Reading mutations in a minibinder for a Deinococcus peptidase domain protein

The target is a Peptidase S24/S26A/S26B/S26C domain-containing protein from Deinococcus.

Target sequence: MGADATPIYLLRDVAKAERQPDAYAFVAPNPRVQAPPQSLAVFADSNEMTSDQQRSIHEDDIVFLDLADTAADRPNNIYAVEHQGRVHLRRLTPLPSGLAFTADNPTFALNFIPADQARVLGRAYRIVSDQSPTPSTRLSN

Starting binder sequence: MSKIEEYEKRIEAFEKNPKALPPNSIVDLVFELMDAVRIKSPEFAEKIEKLIEEFKSGKRRVYTVKELLELAKDLLEELKKKAKQ

Predicted complex (target, then binder):
């Protein structure tokens, strides 16, 4: 009976050399999405990427990162980036001033990060946002 | 060393320094313990089979480390009770 669980990490820990899972998920395979070899699943920890767009990311959504994809060469893709000691999920957006990591949530529109001021940690390749009510896991009830 | 002592040491190692263990170590421990209790404890066998089905079904996607650790401890305590009988 092997464990098919996906470990889920805190977003703020992605940049750390040592990290431990905060939770585990049993996420069904998506045949349209091949997992890269250096994959890491994280919780989104804010509503900065919450929008009316098709790929809206809500707080506590599971975001799968390709940790090998740090070139930030795919405009309109979402990346985990470190800036000023904090980790964010942001869209790589061409602006008149140059490439920037922008928030999809309009409330954060002025909080863009110029691409040369951020350390790219990986590219988001899958988002899972469906959560069901939680039954008890305790043995004795 | 007995199997129960091995499980105790794995729980203690996880509590002391989880970063030193493989990422899925607590999940593997829980499933091993569930399988052991299912065999040794007829009164819990049905509940354990339901838990395994719930994990595999994907109806509930997320289980915290705290929840899994608590379940592992519950399962170990049941094994200890059966070892005394």
């Amino acid at each position: 009976m092997g464990a098919d669980a996906t470990p889920i990490y805190l977003l703020r820990d992605v940049a750390k050399a040592e990290r431990q899972p905060d939770a585990y998920a049993f996420v069904a395979p998506n045949p349209r999405v091949q997992a890269p070899p250096q994959s890491l699943a994280v919780f989104a920890d804010s509503n900065e990427m919450t929008s009316d767009q098709q790929r809206s990311i809500h707080e506590d959504d599971i975001v799968f990162l390709d940790l090998a994809d740090t070139a930030a060469d795919r405009p309109n893709n979402i990346y985990a980036v470190e800036h000023q000691g904090r980790v964010h999920l942001r869209r790589l957006t061409p602006l008149p001033s140059g490439l920037a990591f922008t928030a999809d949530n309009p409330t954060f529109a002025l909080n863009f990060i110029p691409a040369d001021q951020a350390r790219v940690l990986g590219r988001a390749y899958r988002i899972v946002s469906d959560q069901s009510p939680t039954p008890s896991t305790r043995l004795s009830n | 060393m007995s199997k129960i002592e091995e499980y105790e040491k794995r729980i203690e190692a996880f509590e002391k320094n989880p970063k030193a263990l493989p990422p899925n170590s607590i999940v593997d421990l829980v499933f091993e313990l569930m399988d052991a209790v299912r065999i040794k404890s007829p009164e819990f066998a049905e509940k354990i089979e339901k838990l395994i089905e719930e994990f595999k079904s994907g109806k509930r996607r997320v289980y915290t480390v705290k929840e899994l650790l608590e379940l592992a401890k519950d399962l170990l305590e049941e094994l200890k009770k059966k070892a005394k009988q």

All structures and binding effects described here are computed, and none should be taken as a laboratory result.

What does N24F do to the starting binder, whose loop residue N24 hydrogen-bonds to the backbone of target A5? The variant ranks far worse. F24 finds no steady partner, and nearby binder residues lose their packing on target P7 and Q20. A phenyl ring cannot replace the amide's hydrogen bond, which may help position this whole loop.

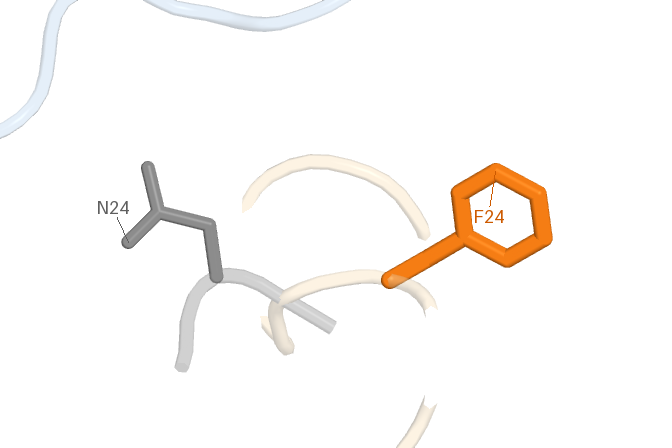
N24F, with the old side chain in gray laid onto the new pose and the new one in orange; target residues, blue in the close-ups, are too distant to appear here. Here and below, any dashes link polar atoms that lie close in one sampled model; only those that persist from model to model count as bonds in the text.

Binder L68, in helix 4, rests against target Y24. How does L68P fare? It is far less likely to bind, by the model, which cannot place the binder with confidence. Proline lacks a backbone NH and probably disrupts the helix.

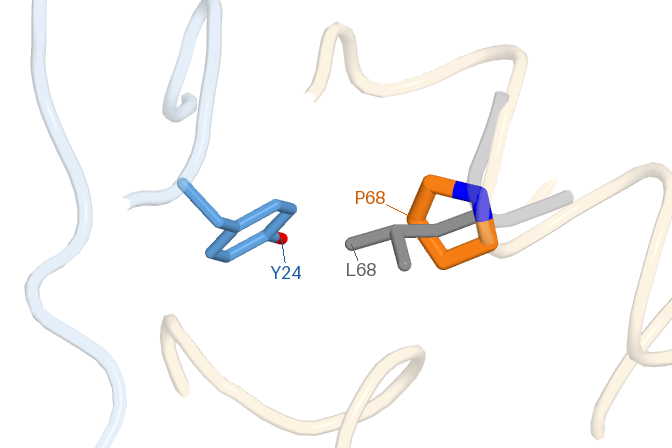
L68P beside target Y24.

What follows from V65A with L71E, both in helix 4? V65 packs on target D22 and Y24 and makes a backbone hydrogen bond with D22, while L71 only grazes target T137 and L139. The pair ranks about level with the starting binder, which remains the working design. A65 keeps only the backbone bond, and E71 forms a salt bridge with target R138. Binder L51 and E54 gain contact with T137 as Y63 loses it and D74 leaves L139, so gains and losses may cancel.

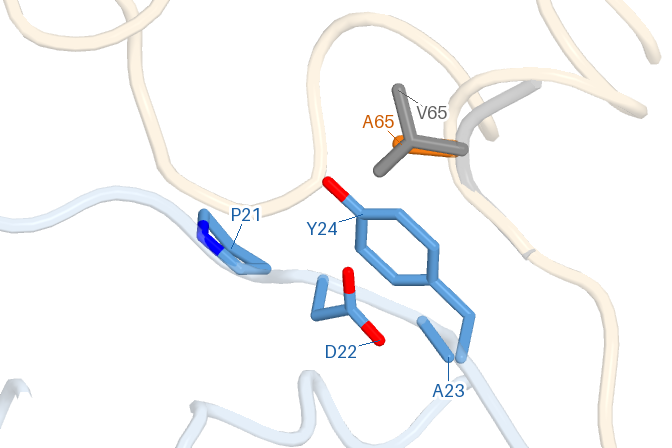
V65A with target P21, D22, A23 and Y24.

Binder T64, in the loop before helix 4, lightly brushes target D22 and A23. What is the effect of T64K? Predicted binding is essentially unchanged, and the mutation is not kept. K64 does form a salt bridge with D22, but such pairs often gain little because both charges must give up water.

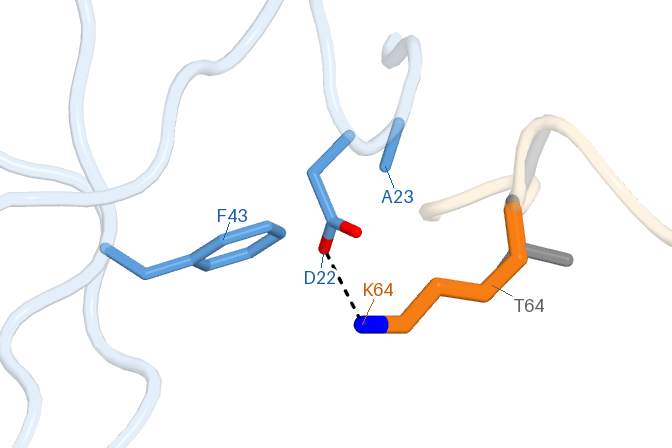
T64K with target D22, A23 and F43.

How does the binder respond to F55R with R61A? F55, in helix 3, lies against target F26, while loop residue R61 packs on target V128 and pairs its backbone with F26. The predicted effect is strongly negative. A61 retains the backbone bond, but R55 has no stable contact, and the binder shifts, losing contacts with target A5, P7 and L139. The loss of aromatic packing is a plausible cause, though the two mutations cannot be separated.

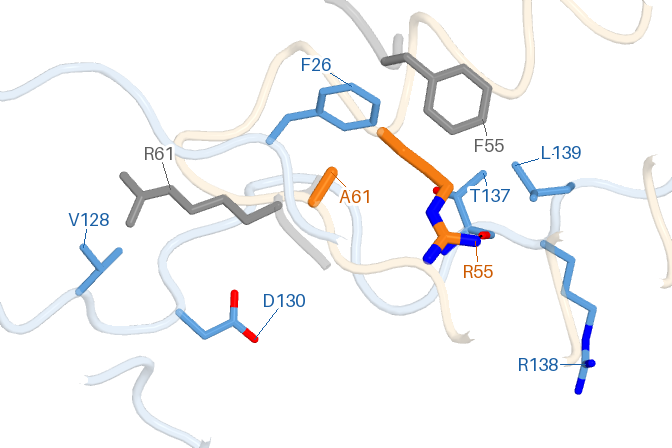
R61A and F55R with target residues including F26, V128 and D130.

And E67Y with L75R, both in helix 4? E67 sits at the fringe of target T134 and T137, and L75 packs on target L139. This variant ranks far worse, with no reliable binding arrangement. A charged arginine seems ill-suited to a leucine contact, but the tyrosine could also be responsible.

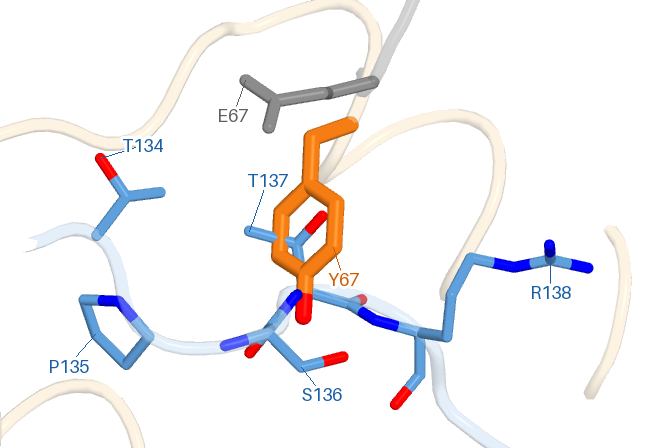
E67Y laid onto the earlier design's pose, with target T134 through R138.

Binder L51, in helix 3, skims target S136 and T137, and E70, in helix 4, skims R138. What comes of L51K with E70L? The pair is computed to be unfavorable. Neither new residue holds a contact, and binder F44 and K47 lose contacts with target L139 and R138, respectively. Less negative charge near R138 may contribute, as may altered packing between the helices.

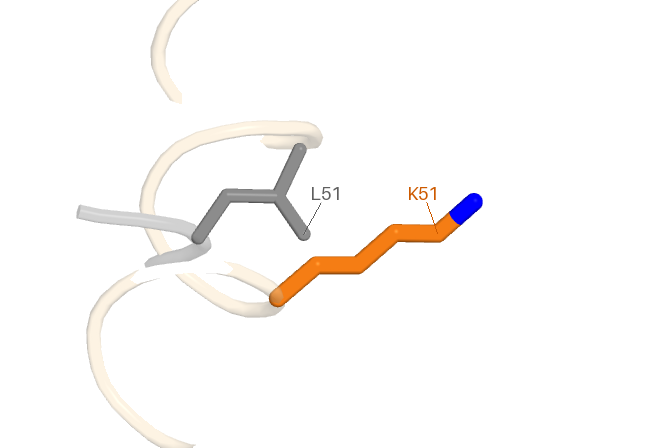
L51K, with the old binder laid onto the new pose and no target residue near enough to draw.

What happens with L75I, at the leucine that packs on target L139? The variant is predicted to bind more weakly. I75 makes no lasting contact, and binder K47 lets go of target R138 and L139. Isoleucine branches closer to the backbone, so shape appears to matter here even at equal size.

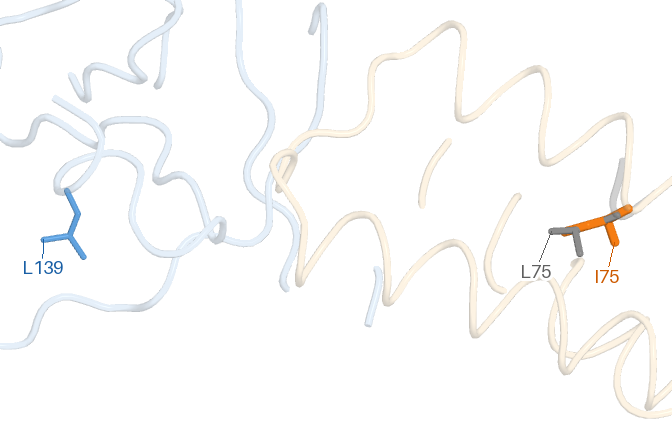
L75I beside target L139.

Binder F44, in helix 3, also packs on target L139. How does F44Y compare? It ranks about the same and is left behind. Y44 keeps the packing, suggesting that the ring does the work and the hydroxyl adds little.

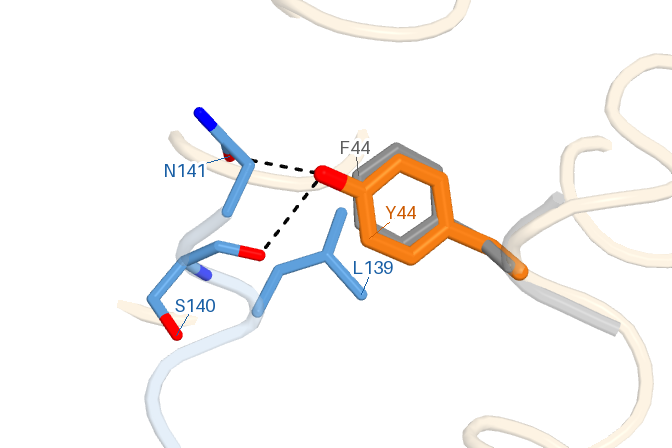
F44Y with target L139, S140 and N141.

What about R60V with Y63F, in the loop between helices 3 and 4? R60 packs on target T134 and P135 and hydrogen-bonds to the P135 backbone. Y63 packs on target F26 and T137 and pairs its backbone with Y24. The predicted effect is positive, and this variant becomes the working design. V60 now packs on target V128 and Q131 and makes a backbone bond with S132. F63 keeps the tyrosine's contacts and adds T134 and P135, while binder R61 gains a bond to the backbone of target P133. The less polar side chains may let the target's C-terminal segment settle along the loop, though neither mutation can be credited alone.

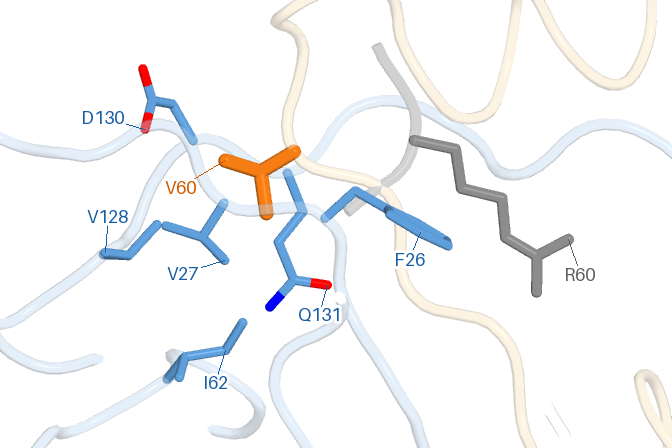
R60V, with the old binder laid onto the new pose, among target residues including V27, V128 and Q131.

In this working design, L75 still lies against target L139. What does L75F do? The variant is far less likely to bind, by the model. F75 packs on L139 too, and the small changes around binder V60 and R61 do not explain so large a drop. The ring may be too bulky, which, together with L75I, suggests a close fit for leucine.

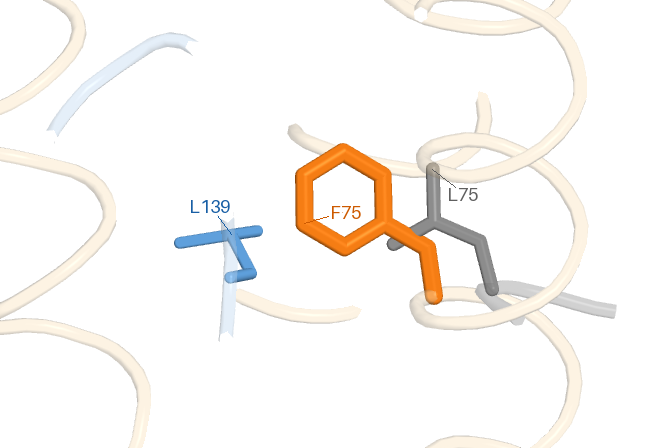
L75F beside target L139.

Binder K47, in helix 3, packs on target L139 and hydrogen-bonds to the backbone of R138 and L139. How does K47L turn out? It is computed to be highly unfavorable. L47 preserves the packing but not the bonds, and binder R61 loses contact with target P133 and P135. Lysine's amino group probably pins the target's tail by its carbonyls, which leucine cannot do.

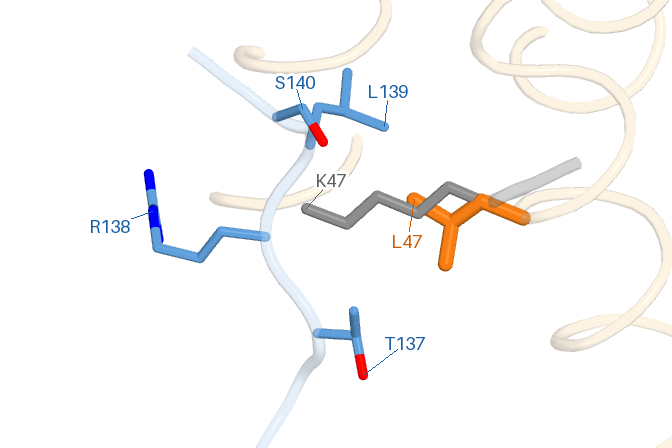
K47L with target T137, R138, L139 and S140.

What is the result of N24D, at the asparagine bonded to the backbone of target A5? The variant ranks worse than the working design. D24 loses that bond and only brushes target Y24. Aspartate has nearly the same shape but no side-chain hydrogen to donate, so this result and N24F both point to a need for a donor.

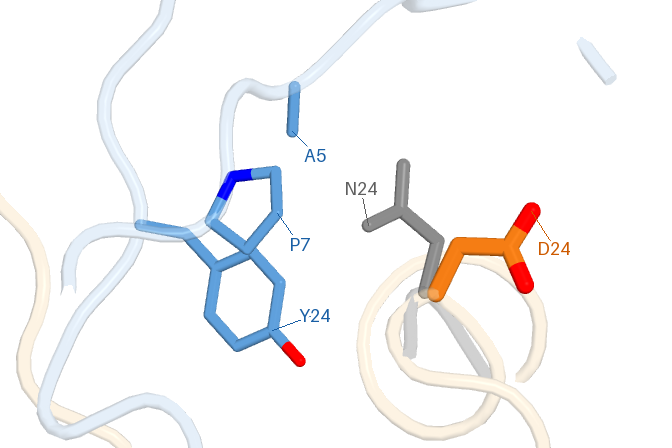
N24D with target A5, P7 and Y24.

How does L68R affect the binder, given that L68 packs on target Y24? Binding is predicted to be much weaker. R68 hardly reaches the tyrosine. The likely cost is placing a charge where a nonpolar side chain supports the interface and perhaps the binder's own core.

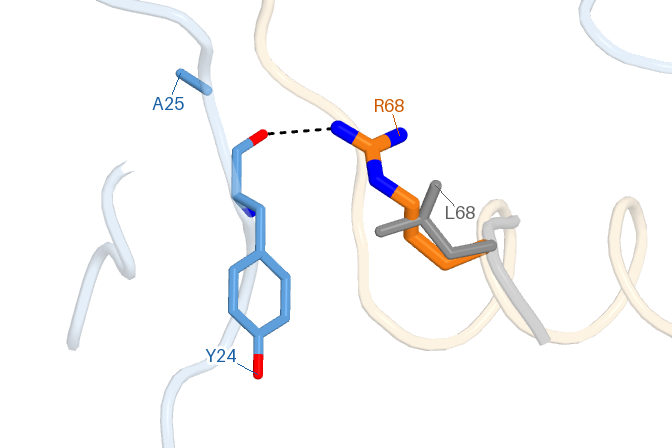
L68R with target Y24 and A25.

Binder V65 packs on target D22 and Y24 and shares a backbone bond with D22. What does V65E bring? The predicted effect is negative. E65 hydrogen-bonds to target Q20 but gives up the valine's contacts, including the backbone bond that alanine preserved. A longer, acidic side chain probably sits poorly beside the acidic D22.

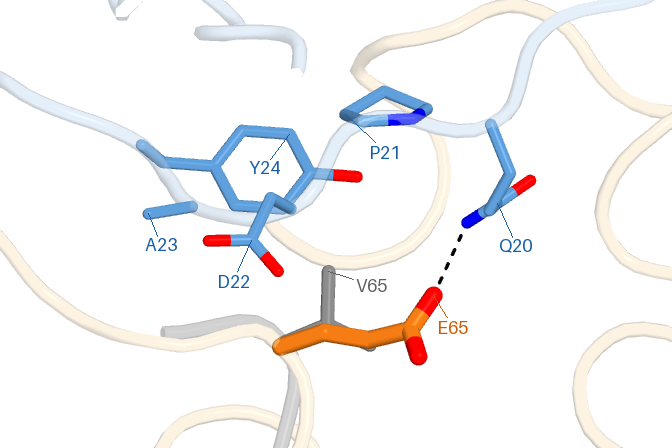
V65E with target Q20 through Y24.

What follows from P23M with D74I? Loop residue P23 hydrogen-bonds through its backbone to target Y24, while D74, in helix 4, forms a salt bridge with target R138 and bonds to the L139 backbone. The pair ranks far worse. M23 only grazes target Y9 and R19, I74 has no steady partner, and the binder shifts, breaking the bond from its N24 to target A5. Either a looser loop or the missing acid could account for this.

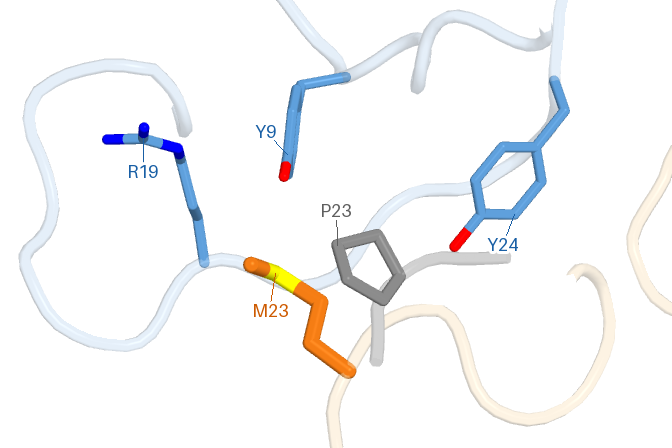
P23M with target Y9, R19 and Y24.

And V62I with L68M? Binder V62 packs on target F43 and bonds through its backbone to T134, and L68 packs on target Y24. The variant is about as likely to bind as the working design, by the model, and is not adopted. Binder I62 keeps the valine's contacts and also reaches target A25 and I62, while M68 is barely in contact with Y24. The changes may offset each other, or position 68 may need a nonpolar, helix-friendly residue more than it needs the Y24 contact.

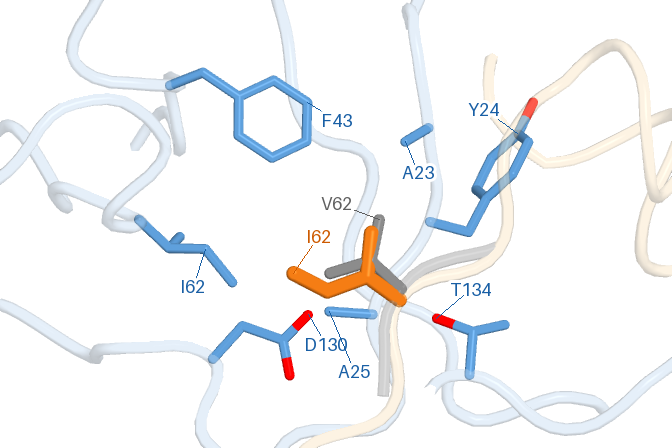
V62I with target residues including A25, F43, I62 and T134.

What does V65S do, replacing the valine that packs on target D22 and Y24 and pairs its backbone with D22? The variant is predicted to bind more tightly and becomes the working design. S65 gives up the packing but keeps the backbone pairing, and its hydroxyl bonds to the backbone of target P21 and D22. Binder P23 also regains contact with target P7. A small polar side chain seems able to use backbone groups that valine and alanine cannot, without glutamate's length or charge.

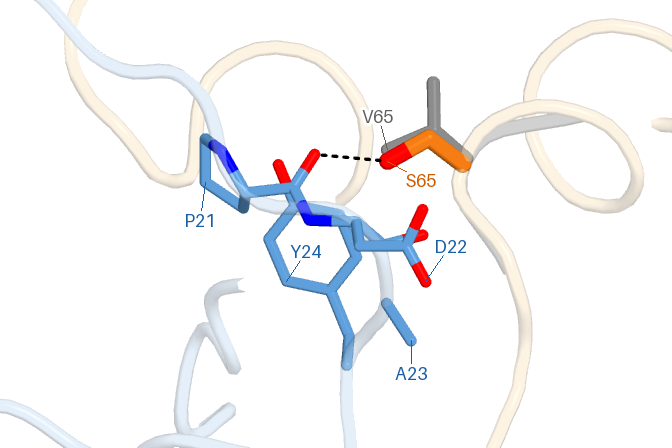
V65S with target P21, D22, A23 and Y24.

How does N24I with D74W compare? N24 now bonds to the backbone of target G2 and A5, while D74 forms a salt bridge with target R138 and both bonds to and packs on L139. The combination is computed to be very unfavorable. I24 packs on target A5 and Y24, and W74 on L139, but the polar interactions are gone, and binder F44 and K47 lose contacts with L139. Nonpolar packing apparently cannot replace those interactions, although each mutation's share is unknown.

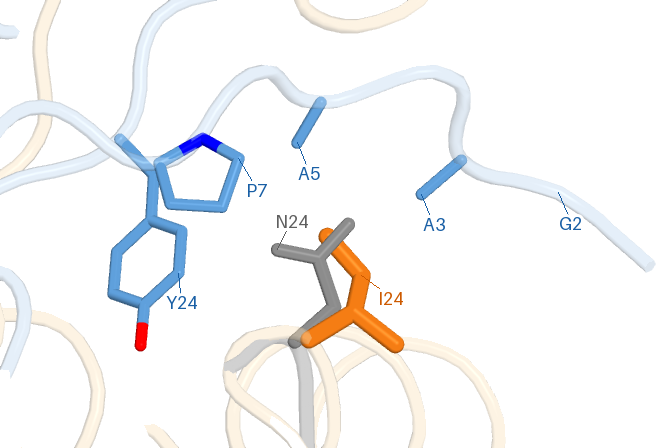
N24I with target G2, A3, A5, P7 and Y24.

The best design overall carries R60V, Y63F and V65S. It ranks far better than the starting binder, and its interface is predicted with confidence.

Final binder sequence: MSKIEEYEKRIEAFEKNPKALPPNSIVDLVFELMDAVRIKSPEFAEKIEKLIEEFKSGKVRVFTSKELLELAKDLLEELKKKAKQ

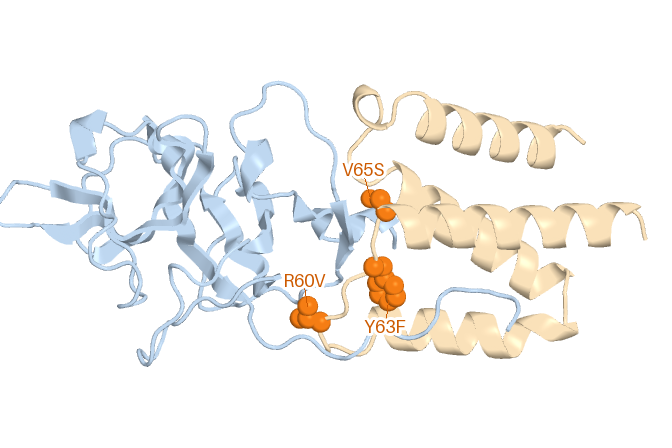
The final complex, with the target in pale blue, the binder in pale orange and the side chains that differ from the start as orange spheres.

For this target, the predictions favor a binder that satisfies exposed backbone groups. That means asparagine at binder position 24 for target G2 and A5, lysine at 47 for R138 and L139, and serine at 65 for P21 and D22. Binder residues 60 to 63 bond through their backbone to target Y24 and the stretch from S132 to T134, with valine at 60 and phenylalanine at 63 favored as a pair. Aspartate at 74, facing target R138, also looks worth keeping, although it is only ever changed alongside another residue.

Around these bonds, the predictions favor well-fitted nonpolar side chains: leucine at binder position 75 and an aromatic ring at 44 against target L139, leucine or possibly methionine at 68 near Y24, and probably phenylalanine at 55 against F26. They disfavor trading the polar anchors for hydrophobic residues, acids at 24 or 65, proline or arginine at 68, and changes of shape at 75. Added salt bridges to target D22 or R138 bring no clear predicted gain.